# Minibinder designs against a MORN repeat-containing protein from Marseilleviridae

Target sequence: MHRFLYRKELLSFSLLFPQELEVRKTSKSFLWTIENEPRLSDVTKEAESIEKTFSYIKGTKVRHGPFKVKKKTLTTRYNVSDDWYHISKVSGFYVRGKLEGTKTSKTFSGEKNRVMERATTETEYHCGLLDGIQETVNFRGKVLRKILYAKGRFIKNIHVS

Starting binder sequence: MLWRRKKLVQSKIVDSSLGSAIVRAIDVIDDENPDGKTIYPVKLFDSDGAFLLDFEKDSFEEAIEHAEILLS

All structures and effects described here are computed predictions, and none comes from a binding measurement.

## Design 1

Arg4Lys and Phe51Tyr together raised predicted affinity greatly. In a binder loop, Phe51 had rested against the target's His86, Thr107 and Ser109. Tyr51 kept these contacts, reached Ile87 and hydrogen-bonded through the backbone to Thr107. Its hydroxyl may suit this polar patch of strand. Lys4 lay against the target's Phe30, as arginine had. The gain could not be divided between the changes, and both were kept in the new parent.

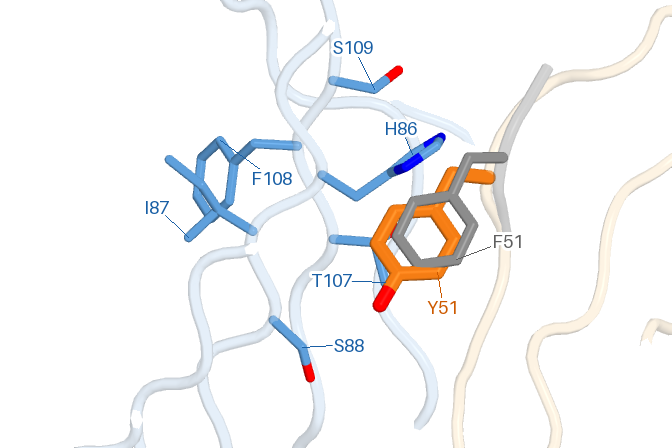
Phe51Tyr by the target's His86, Thr107 and Ser109, with the old side chain gray, the new one orange and target residues blue. These views use one predicted model apiece and draw its polar contacts as dashes; only those that persist from model to model count as bonds in the text.

## Design 2

With Lys4Asn, Ile22Tyr and Tyr51Asn, the design was a far poorer predicted binder. Asn51 hydrogen-bonded to the target's His86 and kept the backbone bond to Thr107, but no longer covered Ile87 or Ser109. Asn4 added a hydrogen bond to the backbone of the target's Ser29, while Tyr22 found no lasting partner. The new bonds may have been poor compensation for the ring's lost surface. The parent was retained.

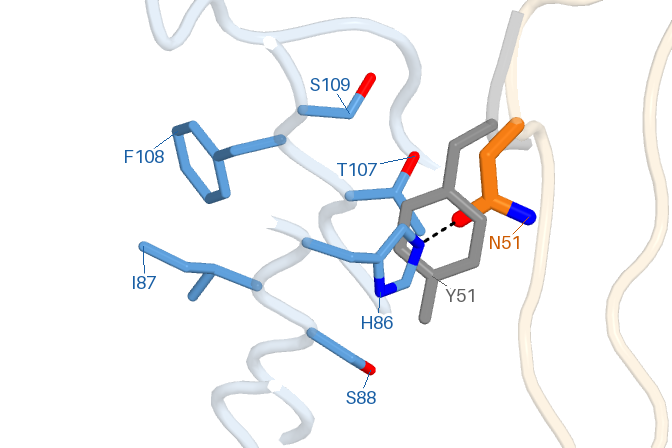
Tyr51Asn beside the target's His86, Thr107 and Ser109.

## Design 3

Leu70Tyr, in the binder's helix, was predicted to be beneficial. Leucine had offered a backbone hydrogen bond to the target's Arg145. Tyrosine preserved it, leaned against Arg145 and hydrogen-bonded to the target's Thr136. A ring tipped with a hydroxyl can provide both packing and a polar bond, which probably explained the gain. This design became the parent.

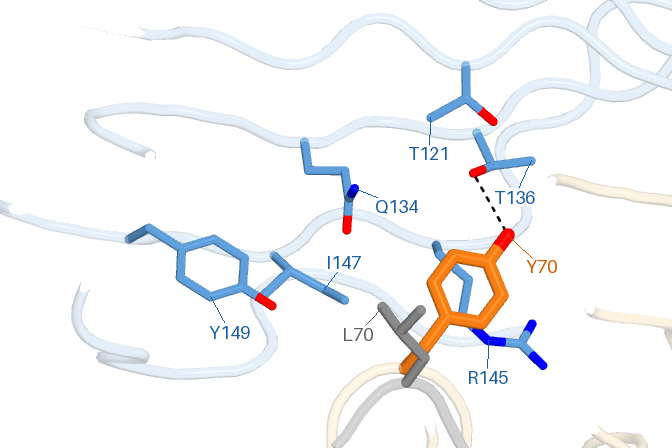
Leu70Tyr with the target's Thr136, Arg145 and Ile147.

## Design 4

Predicted affinity fell sharply with Ile22Thr, Leu53Trp and Tyr70His. His70 kept the backbone bond to the target's Arg145 and touched Ile147, but lost the Thr136 bond and the packing against Arg145, perhaps because it was too short. On a binder strand, Trp53 extended leucine's contact with the target's Thr121 to Gln134. Thr22 had no stable contact. Position 70 was a plausible but unproven cause, and the changes were dropped.

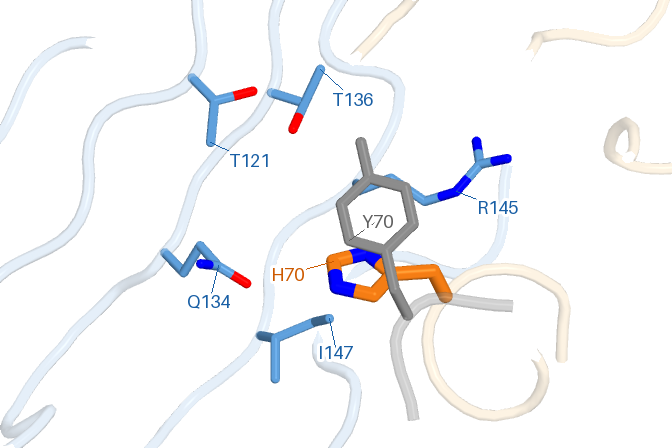
Tyr70His near the target's Thr136, Arg145 and Ile147.

## Design 5

Leu53Ala with Glu56Pro was predicted to be strongly deleterious. The complex could not be placed reliably, so the new contacts were unknown. In the parent, Leu53 met the target's Thr121, and Glu56 only grazed Lys71. Alanine would remove most of that packing, while proline, lacking a backbone NH, could disrupt the binder strand carrying both residues. Neither was kept.

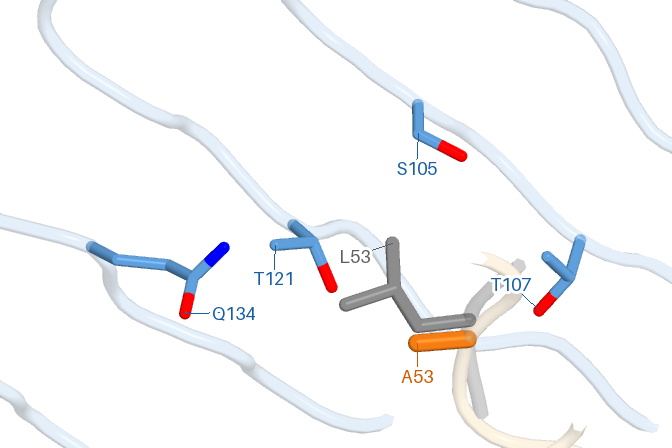
Leu53Ala near the target's Thr107 and Thr121.

## Design 6

Leu52His alone made predicted affinity much lower, and no dependable binding arrangement emerged. The binder's Leu52 had formed a backbone hydrogen bond to the target's Thr107 and nestled against Leu144. A flat, polar imidazole probably fitted this hydrophobic contact less well than leucine. The parent stood.

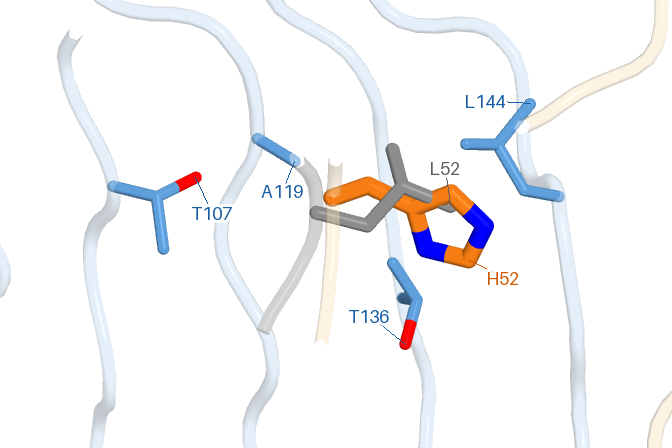
Leu52His among the target's Thr107, Ala119, Thr136 and Leu144.

## Design 7

Tyr70Thr was expected to hurt badly. The model gave no trustworthy complex to inspect. Threonine has a hydroxyl, but on a side chain probably too short to reach the target's Thr136 or cover Arg145 as tyrosine had. Its β-branching is also unfavorable in a helix. Tyr70 stayed.

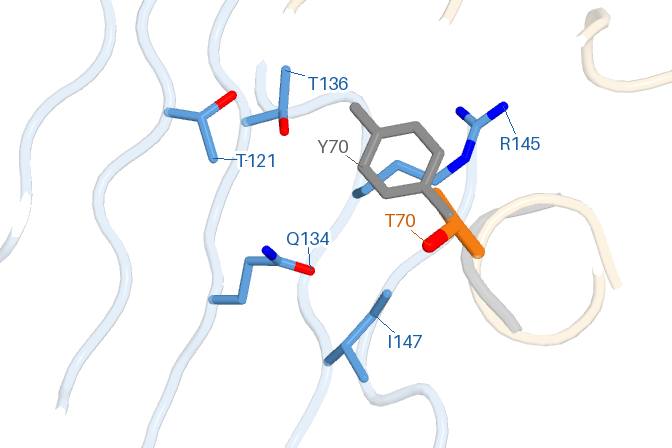
Tyr70Thr, laid onto the parent's pose, near the target's Thr136 and Arg145.

## Design 8

Ile13Val, Glu32Thr and Asp54Trp gave a poorer predicted binder. Trp54, on a binder strand, lay against the target's Lys71 but gave up aspartate's salt bridge to it and hydrogen bond to Ser88. Thr32, in a loop, lost glutamate's salt bridge to the target's Lys28. Position 13 stayed marginal to the interface. Removing acids that faced lysines was a likely cost, and the design was set aside.

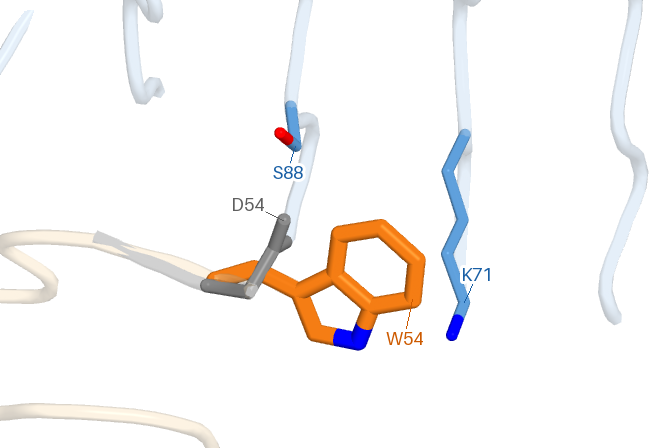
Asp54Trp beside the target's Lys71 and Ser88.

## Design 9

Predicted affinity dropped steeply with Ile69Tyr, and the binder's placement became uncertain. From the helix, Ile69 had fitted against the target's hydrophobic Ile147 and Phe154. Tyrosine may have been too bulky or too polar there, although it had suited the neighboring position. The change was discarded.

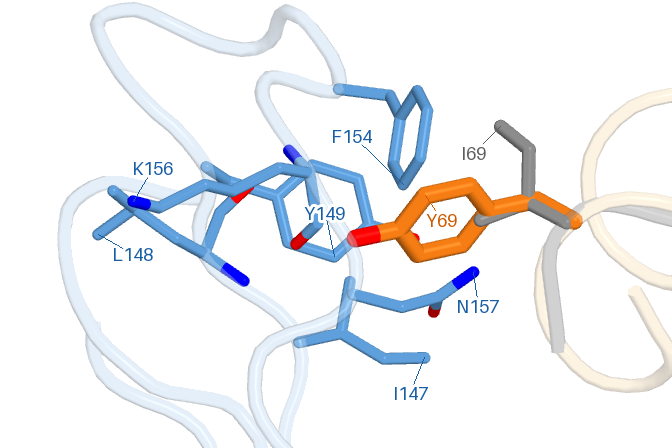
Ile69Tyr, superposed on the parent's pose, by the target's Ile147 and Phe154.

## Design 10

Leu52Val and Tyr70Lys were together predicted to be highly deleterious. No reliable complex was obtained. The shorter valine may have fallen short of the target's Leu144. Lysine would remove the ring that reached the target's Thr136 and bring positive charge close to Arg145. Either could have been responsible, and the parent was unchanged.

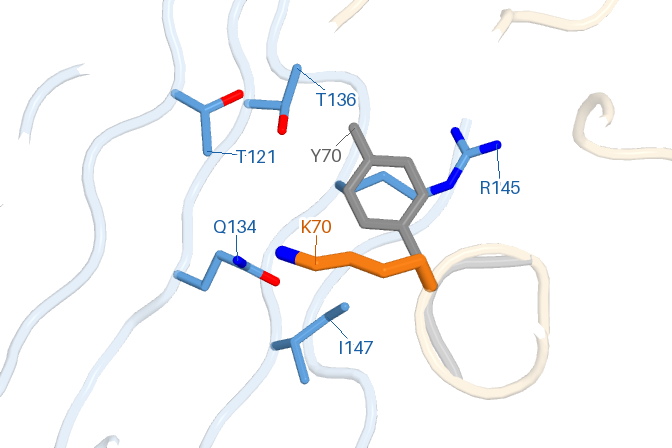
Tyr70Lys, laid onto the parent's pose, near the target's Thr136 and Arg145.

## Design 11

Trp3Val with Leu18Asp, both in binder loops, was expected to help. Val3 lost tryptophan's contacts with the target's Phe30 and Leu31. Asp18 kept the backbone bond to the target's Arg145 but stopped packing against it and Val160. These losses did not explain the gain. Elsewhere, the binder's Ser11 gained a hydrogen bond to the target's Glu37, and its Glu56 a salt bridge to Lys71, which may have contributed. Both changes were carried forward.

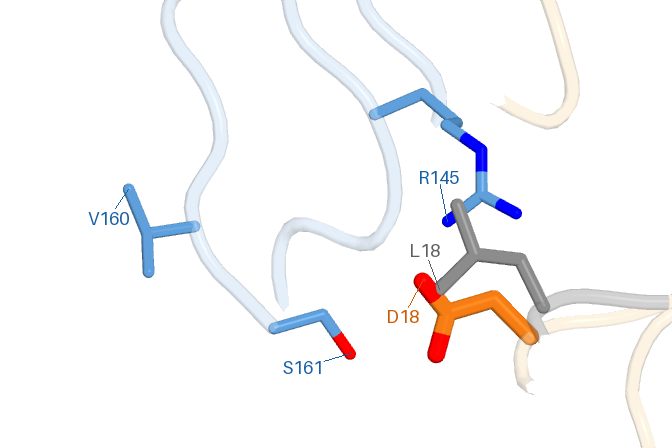
Leu18Asp near the target's Arg145, Val160 and Ser161.

## Design 12

Lys4Arg and Tyr51Phe, restoring the starting residues, lowered predicted affinity greatly. Phe51 still met the target's His86 and Thr107, backbone bond included, but lost tyrosine's contacts with Ile87 and Ser88. Arg4 sat against the target's Phe30, which lysine had only brushed in this parent. That hinted at the missing hydroxyl as the cause, although the pair had again changed together. Lys4 and Tyr51 were retained.

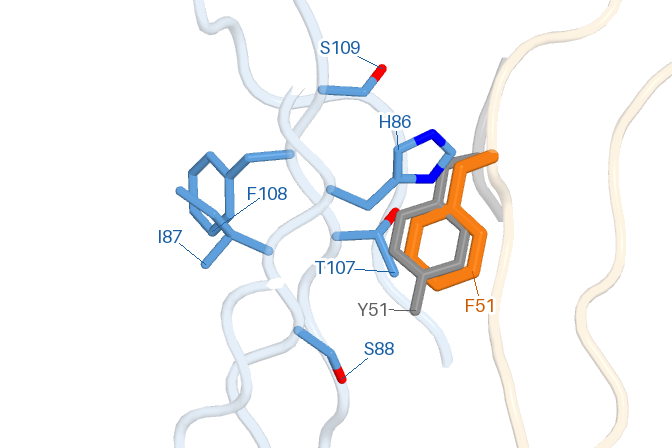
Tyr51Phe with the target's His86, Ile87, Ser88 and Thr107.

## Design 13

Asp18Leu, Lys43Arg and Phe55Glu produced a better predicted binder. Leu18 regained its packing against the target's Arg145. On a binder strand, Arg43 lay against the target's His86 and hydrogen-bonded to it, where lysine had hardly reached, though it also approached the like-charged Lys71. On another strand, Glu55 hydrogen-bonded to the target's Gln134, whereas phenylalanine had lacked a regular partner. Any of these additions could have contributed, and all three changes entered the parent.

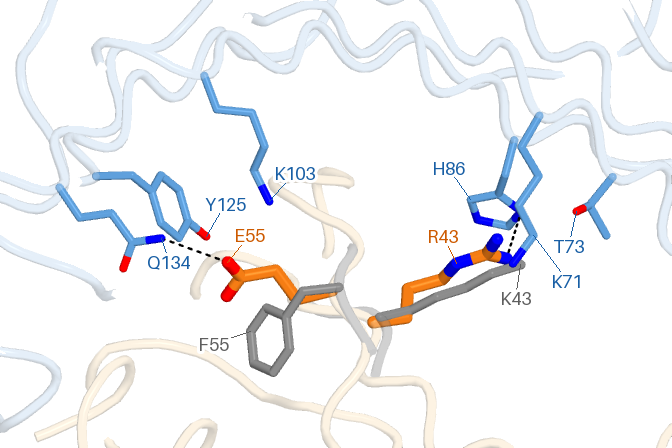
Lys43Arg and Phe55Glu with the target's Lys71, His86 and Gln134.

## Design 14

Predicted affinity was lower with Tyr51Trp. Tryptophan kept the contact with the target's His86 and the backbone bond to Thr107, but no longer packed against Thr107 or Ser109. The binder's Arg43 also left His86 and paired with the target's Glu46. The larger ring apparently fitted less well, so aromatic character alone did not seem sufficient. Tyrosine stayed.

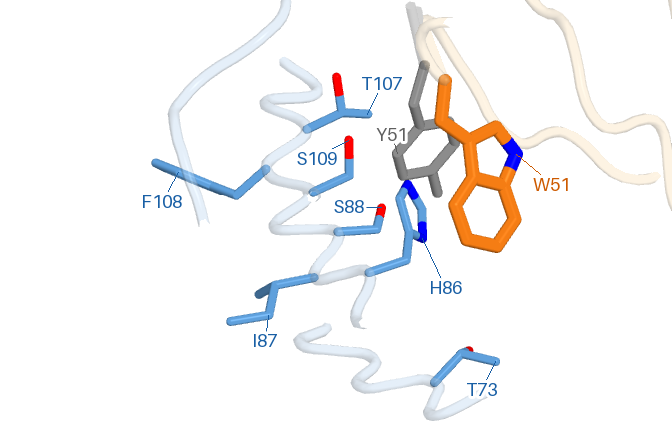
Tyr51Trp beside the target's His86, Thr107 and Ser109.

## Design 15

Asp46Val, Asp54Arg and His66Asn were expected to hurt severely, and the complex was too uncertain to read. In the parent, the binder's Asp46 had only skimmed the target's Leu144, and its His66 had skimmed Gln134 and Tyr149. Asp54 had formed a salt bridge with the target's Lys71, so arginine could have turned attraction into repulsion. Effects on the binder's own fold were also possible. None of the changes was kept.

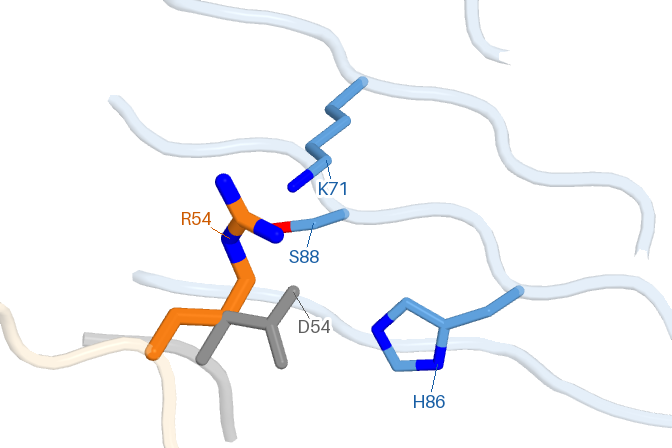
Asp54Arg near the target's Lys71, His86 and Ser88.

## Design 16

A much poorer predicted binder resulted from Phe45Arg and Glu55Asn. It had no well-defined position on the target. Phe45 had made only slight contact with the target's His86, while Glu55 had hydrogen-bonded to Gln134. Asparagine may have been too short for that bond, and replacing a hydrophobic strand residue with arginine may have unsettled the binder. The parent remained.

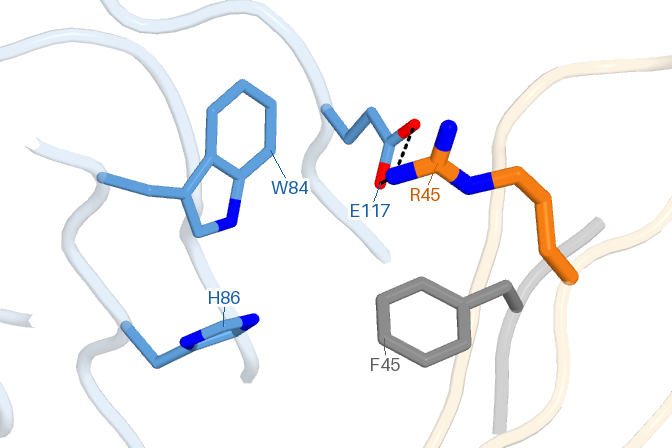
Phe45Arg near the target's Trp84, His86 and Glu117.

## Design 17

Predicted affinity fell with Ile13Val, Asp30Asn and Tyr51Leu. Val13 touched the target's Arg39, as isoleucine had. In a binder loop, the uncharged Asn30 lost aspartate's salt bridge to the target's Lys28 and most of its contact with Phe30. Leu51 held on to the target's His86 and Thr107 but not Ser109, and the binder's Arg43 again left His86. Both the lost charge and the smaller side chain at 51 may have mattered. The changes were dropped.

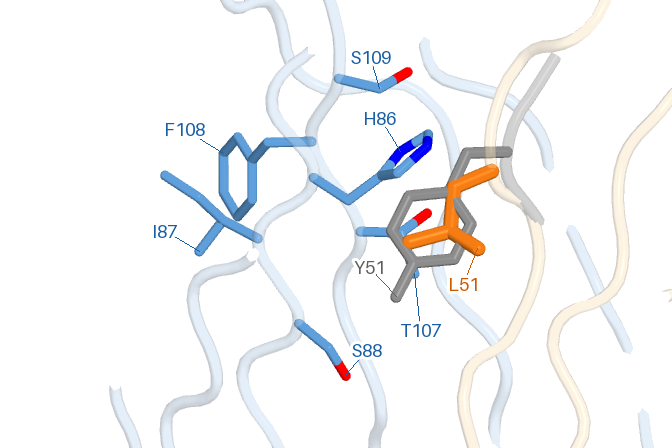
Tyr51Leu with the target's His86, Thr107 and Ser109.

## Design 18

Tyr51Ile combined with Tyr70Leu was predicted to be very deleterious. Both residues kept their backbone bonds, to the target's Thr107 and Arg145 respectively. However, Ile51 packed only against the target's His86, and Leu70 lost the Thr136 bond and the packing against Arg145 and Ile147. The result agreed with Design 3, where tyrosine alone had improved on Leu70, and suggested that backbone bonds needed side-chain support. Both tyrosines were retained.

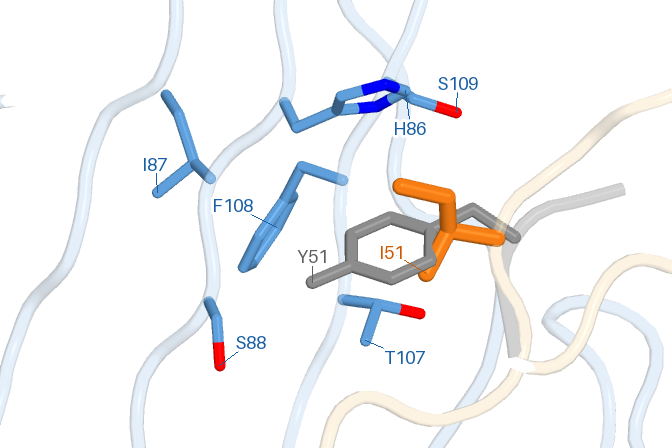
Tyr51Ile near the target's His86, Thr107 and Ser109.

## Design 19

Leu8Met, Ile13Arg and Leu53Met led to lower predicted affinity. On the binder's first strand, Met8 exchanged leucine's contact with the target's Glu37 for Trp32, Ile34 and Asn36. Arg13 lost isoleucine's contact with the target's Arg39, possibly through charge repulsion. Met53 still met the target's Thr121, but the binder's Glu55 switched from Gln134 to a salt bridge with Lys103. With gains and losses mixed, the contacts identified no single cause. The parent was kept.

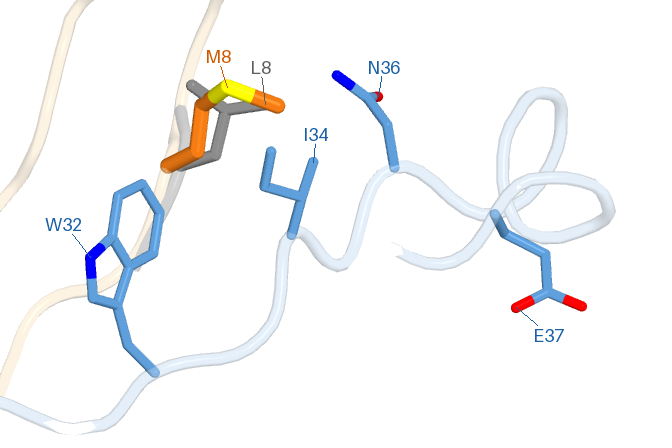
Leu8Met among the target's Trp32, Ile34, Asn36 and Glu37.

## The best design and the target's preferences

Design 13 was the best overall and a far better predicted binder than the start. It carried Trp3Val, Arg4Lys, Lys43Arg, Phe51Tyr, Phe55Glu and Leu70Tyr, and its modelled interface was confident.

Final binder sequence: MLVKRKKLVQSKIVDSSLGSAIVRAIDVIDDENPDGKTIYPVRLFDSDGAYLLDEEKDSFEEAIEHAEIYLS

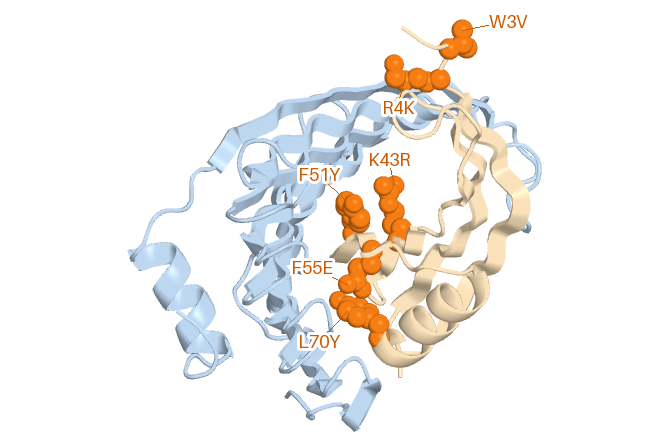
The final complex, with the target pale blue, the binder pale orange and side chains that differ from the start as orange spheres.

The predictions favored tyrosine at binder positions 51 and 70, each combining a backbone hydrogen bond with side-chain packing. Tyr51 covered the target's His86, Thr107 and Ser109, while Tyr70 lay against Arg145 and Ile147 and bonded to Thr136. They also favored aliphatic side chains at 52 and 69: leucine against the target's Leu144 and isoleucine against Ile147 and Phe154.

Evidence for the other positions came from combined changes and was less certain. It favored binder acids at 30 and 32 facing the target's Lys28, and at 54 facing Lys71. It also supported leucine at 53 against the target's Thr121, glutamate at 55 for Gln134 and arginine at 43 for His86.

The predictions argued most directly against tryptophan at binder position 51, histidine at 52, tyrosine at 69, and threonine or leucine at 70. More tentatively, they argued against removing the acids, placing positive charge opposite the target's lysines and arginines, or putting proline in the binder's contacting strand.